Researcher: A phenylalanine on a loop, next to helices rich in charged residues, marks this site on a TetR family transcriptional regulator from Butyrivibrio. The binder is a nanobody.

Target sequence: MKNIEKNNEEKILDATLRVIESHTISGTRISLIAKEADMLQSNVLYYYKTKEEILVAMQKRILDIFPKLREELRDNTEDTLESALEVFSKNEENLLKNFPEYNHAEMDFWVQSRTDEDTRTRFSQSYDLWRQEIRDVLVKYVPDLPDNLKEILPAQYVSMLEGFTIQYLIDENKIDMTEYFALSRQLILNMVKPYIK

Starting nanobody: ELQLVESGGGLVQAGGSLTVSCAASGFTLGIYMMHWSRQAPGKERELVATIYKKGLILYADTVKGRFTISRDNAKNTLYLQMNSLKPEDTAMYYCARADLLKPENDYWGQGTQVTVSG

How do they meet?

Modeller: Every structure and outcome here is a computed prediction, and none comes from an assay. The binder's CDR2 supplies much of the interface: Y52 hydrogen-bonds to target N94, K54 pairs with target E71 and D75, and L56 and L58 rest on target L69. L58 also meets that phenylalanine, F99. In CDR3, L100 and L101 lie against target residues including L73 and K90. Each round is compared with the reference, the best design so far.

Researcher: In what direction, if any, would the binder mutation K54R move binding?

Modeller: Upward, by prediction, so it becomes the reference. Arginine keeps the salt bridges to target E71 and D75 and the backbone hydrogen bond to E72, and adds packing against E71. Its broad, flat charged group probably suits this acidic patch.

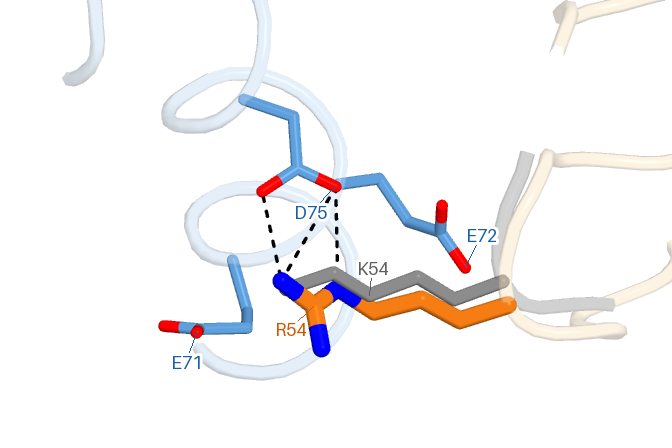
K54R beside target E71, E72 and D75, with the old side chain gray, the new one orange and target residues blue. Here and below, any dashes link polar atoms that lie close in one sampled model; a bond that most other predictions lack is treated as absent in the text.

Researcher: Is a variant with Y52T and R54H worth synthesizing for tighter binding?

Modeller: No, it is predicted to bind far worse. No reliable pose emerges. Threonine may fall short of target N94, and histidine is mostly uncharged, but their effects cannot be separated.

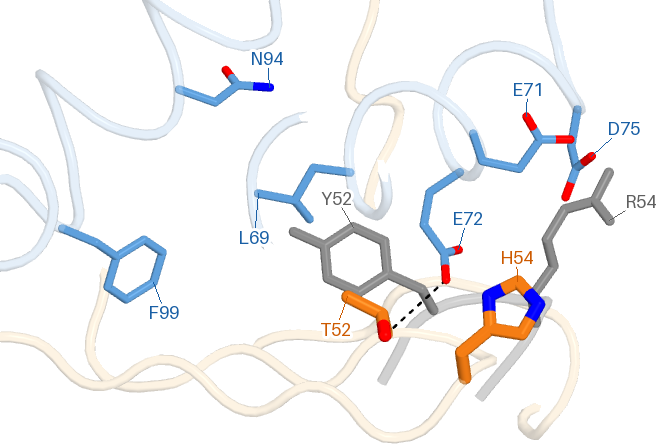
Y52T and R54H with target L69, E71, E72, D75 and N94.

Researcher: If L58I were made, would binding suffer?

Modeller: Yes, predicted binding suffers badly. The reference leucine nestles among target I65, L69, F99 and Y102, while the variant cannot be placed with confidence. Both residues are hydrophobic, so shape probably matters.

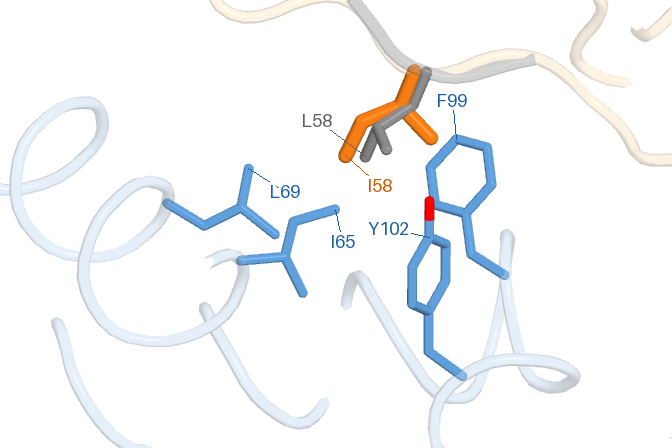
L58I with target I65, L69, F99 and Y102.

Researcher: Is binding better after I31N and L101M, or not?

Modeller: Better, the predictions say, and both carry forward. Binder position 31, in CDR1, has no lasting contact either way. M101 gives up target T77 but adds L73 and V87, keeping N76, E86 and K90. Flexible methionine may settle in better, though neither mutation is tested alone.

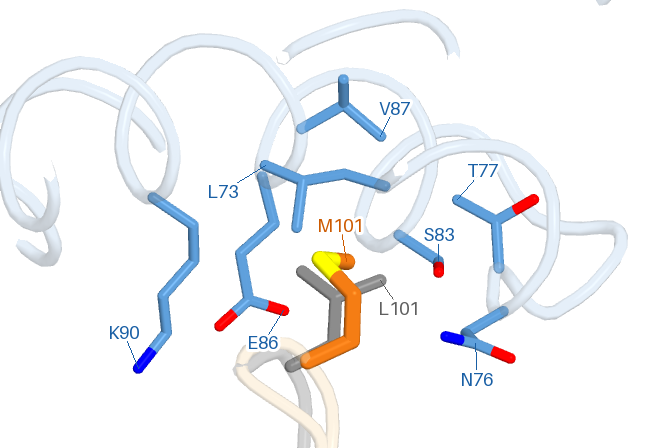
L101M with target L73, N76, T77, E86, V87 and K90.

Researcher: Suppose K53R and L58Y were present. Would this be a poorer binder?

Modeller: Yes, a far poorer one, as modelled. R53 gains a salt bridge to target D75 while binder R54 loses its own. Y58 trades target I65 and Y102 for N98, the pose shifts, and binder L47 leaves N98 and F99. Tyrosine may be too bulky here.

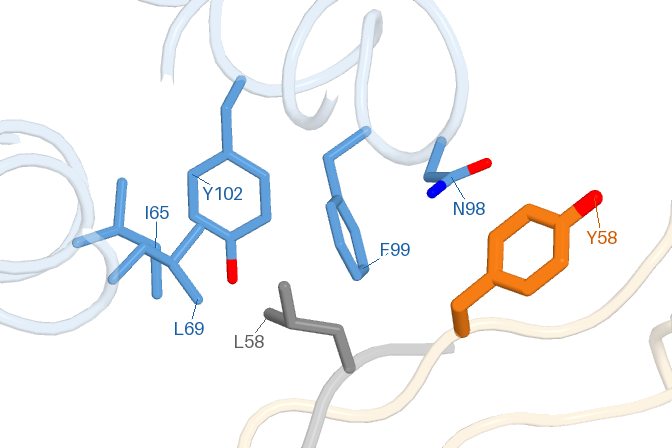
L58Y with target I65, N98, F99 and Y102.

Researcher: Which way would G55Y with Y59I move binding?

Modeller: Sharply downward, by prediction. Binder G55 only grazes target E72, and Y59 brushes F99 and E101. The variant has no dependable pose, and such light contacts don't explain the drop. Perhaps the CDR2 turn needs glycine's flexibility.

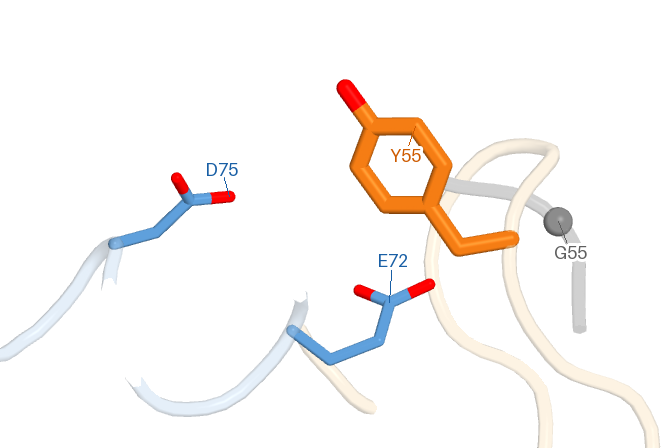
G55Y near target E72 and D75, with the variant laid onto the earlier design's pose.

Researcher: Is T50M with L56E worth making?

Modeller: Probably not; predicted binding looks about the same, so the reference stays. M50, like threonine, only skims the target. E56 keeps leucine's packing on target K68 and L69, adds I65 and forms a salt bridge with K68. The cost of partly burying a charge may offset those gains.

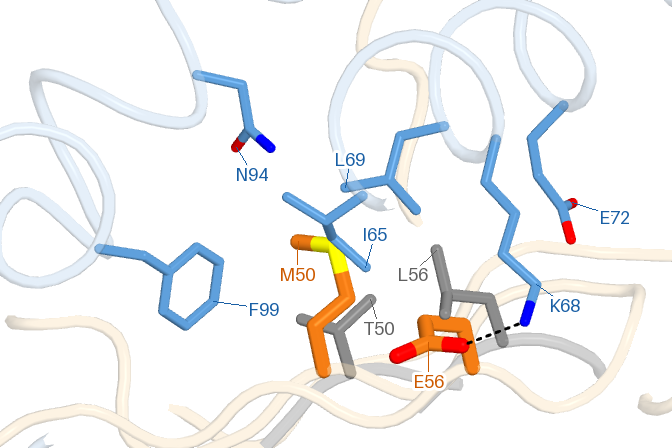
T50M and L56E with target I65, K68, L69, N94 and F99.

Researcher: Would binding suffer with M33A and T50V?

Modeller: No, it is expected to improve, and this becomes the reference. V50 sits against target F99, which threonine hardly reaches; replacing a hydroxyl with a methyl plausibly suits the ring. Binder position 33 has no stable contact before or after, but may contribute indirectly.

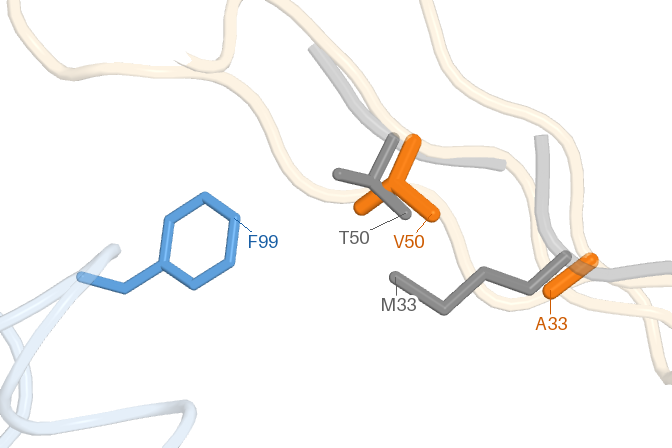
M33A and T50V with target F99.

Researcher: Is binding better after Y52R and P103N?

Modeller: No, it is computed to be far worse. R52 gains a salt bridge to target E72, and N103 a hydrogen bond to target K90, but tyrosine's bond to N94 disappears. The new polar contacts apparently cannot make up for the lost aromatic side chain or proline's rigidity.

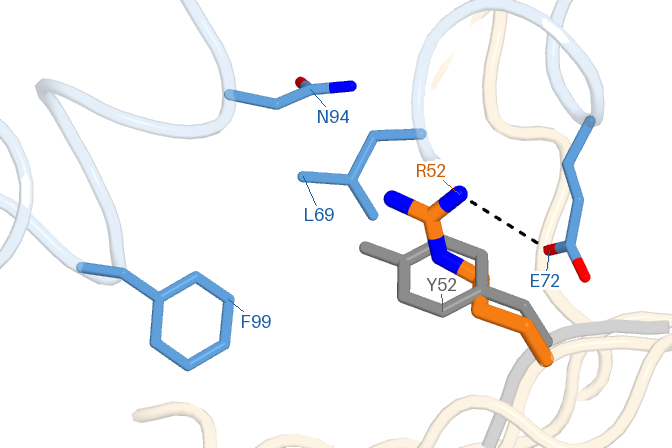
Y52R with target L69, E72, N94 and F99.

Researcher: Suppose L58I were present in the current reference. Would it bind more poorly?

Modeller: Yes, according to the prediction. Isoleucine keeps target F99 and picks up I65 and L69, but loses Y102. Branching close to the backbone may steer it away from that ring.

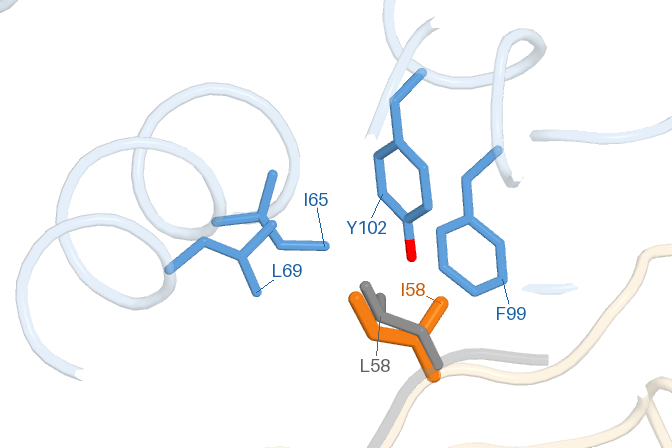
L58I among target I65, L69, F99 and Y102.

Researcher: In what direction would L58V move binding?

Modeller: Downward, as modelled. Valine meets target I65 and F99 but also misses Y102, which fits the idea that leucine's shape and reach matter.

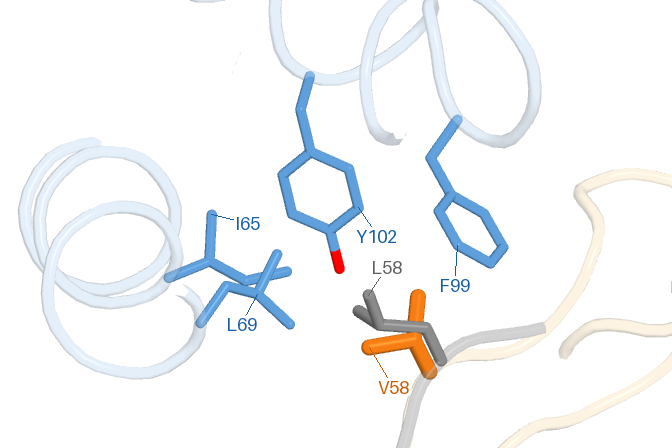
L58V with target I65, L69, F99 and Y102.

Researcher: Is V50L with R54N worth synthesizing?

Modeller: No, expect it to bind far worse. L50, though larger, loses contact with target F99. N54 keeps the backbone bond to target E72 but loses arginine's packing and the D75 salt bridge. Binder Y52 also lets go of N94.

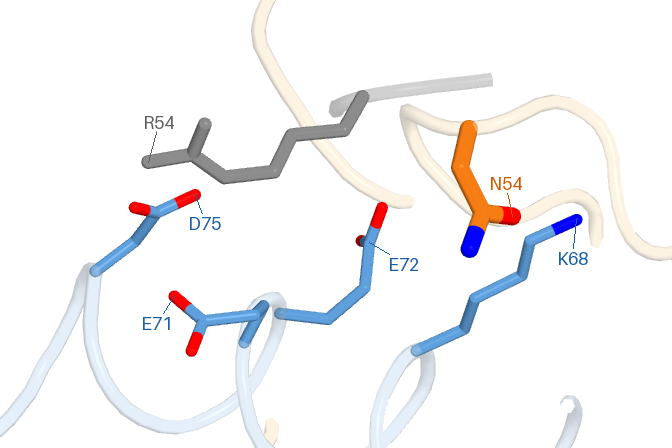
R54N with target K68, E71, E72 and D75.

Researcher: If R54Y and Y59W were made, would binding suffer?

Modeller: Yes, heavily, by prediction. Y54 retains only packing against target E72, and W59 finds no steady partner. Binder K53 takes over the D75 salt bridge, apparently without making up the loss, and Y52's hydrogen bond goes again.

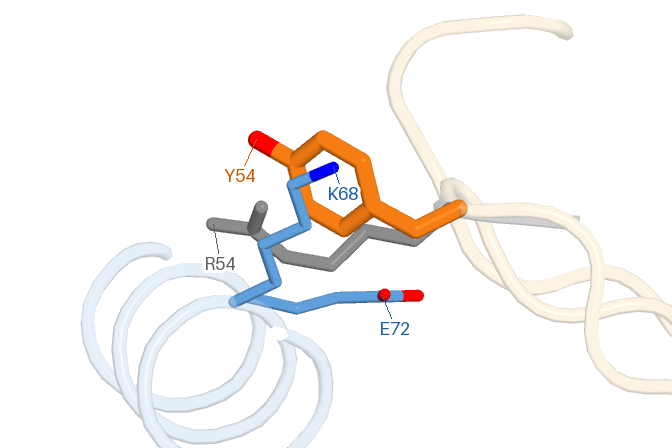
R54Y near target K68 and E72, with the old binder laid onto the new pose.

Researcher: Is binding better after R54T and L56K, or not?

Modeller: Not better; it is modelled as far worse. T54 holds target E72 but loses E71 and D75, and binder Y52 loses its bond to N94. K56 leaves target K68 and L69, possibly repelled by K68, which would fit glutamate being tolerated here.

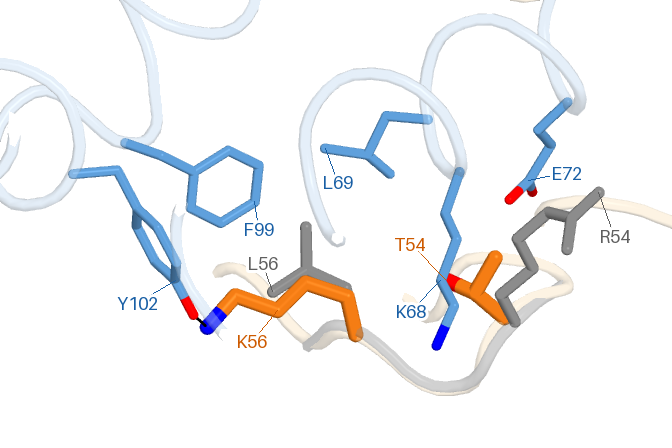
R54T and L56K near target K68, L69 and E72, with the old binder laid onto the new pose.

Researcher: Suppose L58Y and M101T were present. A poorer binder?

Modeller: Yes, predicted to be much poorer. With no trustworthy pose, I can only infer that tyrosine fits badly beside target F99 and Y102, or that threonine is too short to span target L73 to K90 as methionine does.

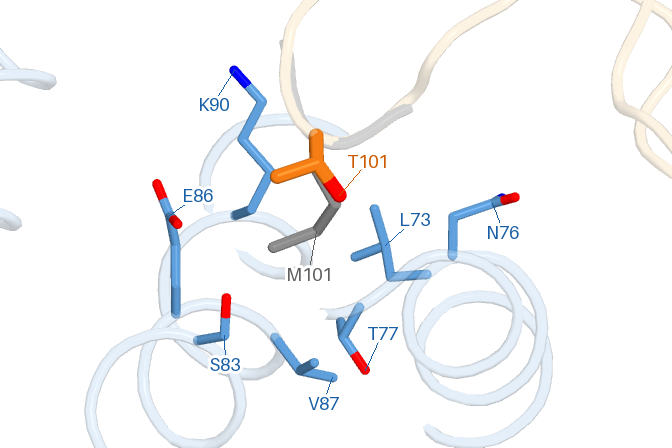
M101T with target L73, N76, T77, E86 and K90.

Researcher: Which way would Y52R with Y59F move binding?

Modeller: Steeply downward, the predictions say. The variant has no convincing placement. Both rounds containing Y52R fare badly, suggesting that tyrosine's fit against target L69, E72 and N94 matters, though neither isolates it.

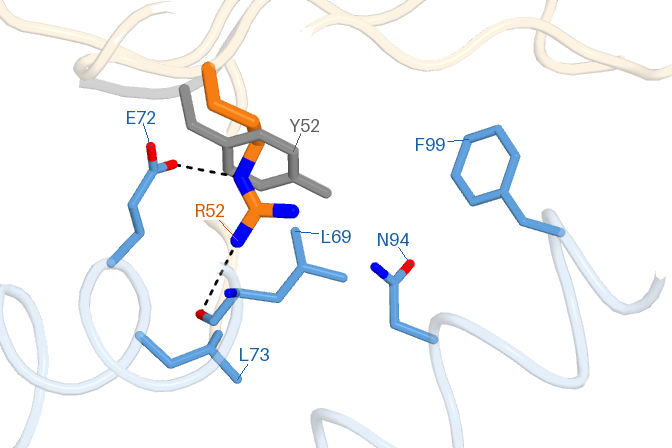
Y52R with target L69, E72, L73, N94 and F99.

Researcher: Which design ranks highest overall?

Modeller: The one carrying I31N, M33A, T50V, K54R and L101M. It is predicted to bind far better than the start, with a confidently modelled interface.

Its sequence: ELQLVESGGGLVQAGGSLTVSCAASGFTLGNYAMHWSRQAPGKERELVAVIYKRGLILYADTVKGRFTISRDNAKNTLYLQMNSLKPEDTAMYYCARADLMKPENDYWGQGTQVTVSG

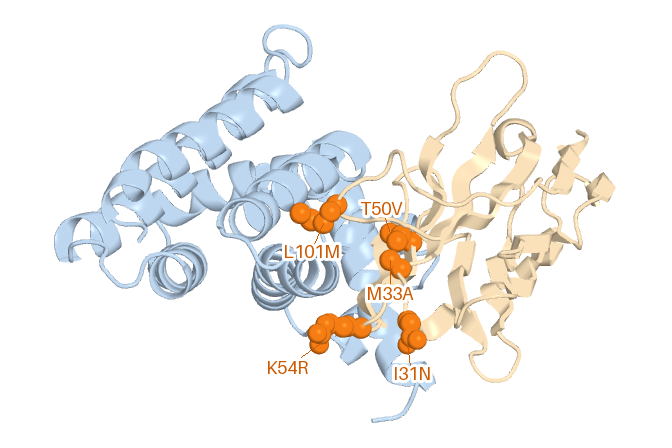
The whole final complex, with the target pale blue, the binder pale orange and side chains that differ from the start as orange spheres.

Researcher: What does this target want from a binder?

Modeller: The predictions favor a CDR2 that serves both an acidic patch and a hydrophobic one. The clearest evidence, from single mutations, supports arginine at binder position 54, facing target E71, E72 and D75, and leucine at 58, against target F99 and Y102. Paired mutations suggest tyrosine at 52 for target N94, a compact valine at 50 for F99, and a flexible methionine at 101 in CDR3. Position 56 appears to accept leucine or glutamate.

They argue against isoleucine or valine at 58 and, less directly, against tyrosine there, lysine at 56, uncharged residues at 54, and replacing G55 and Y59 together. An added salt bridge is no guarantee of better predicted binding.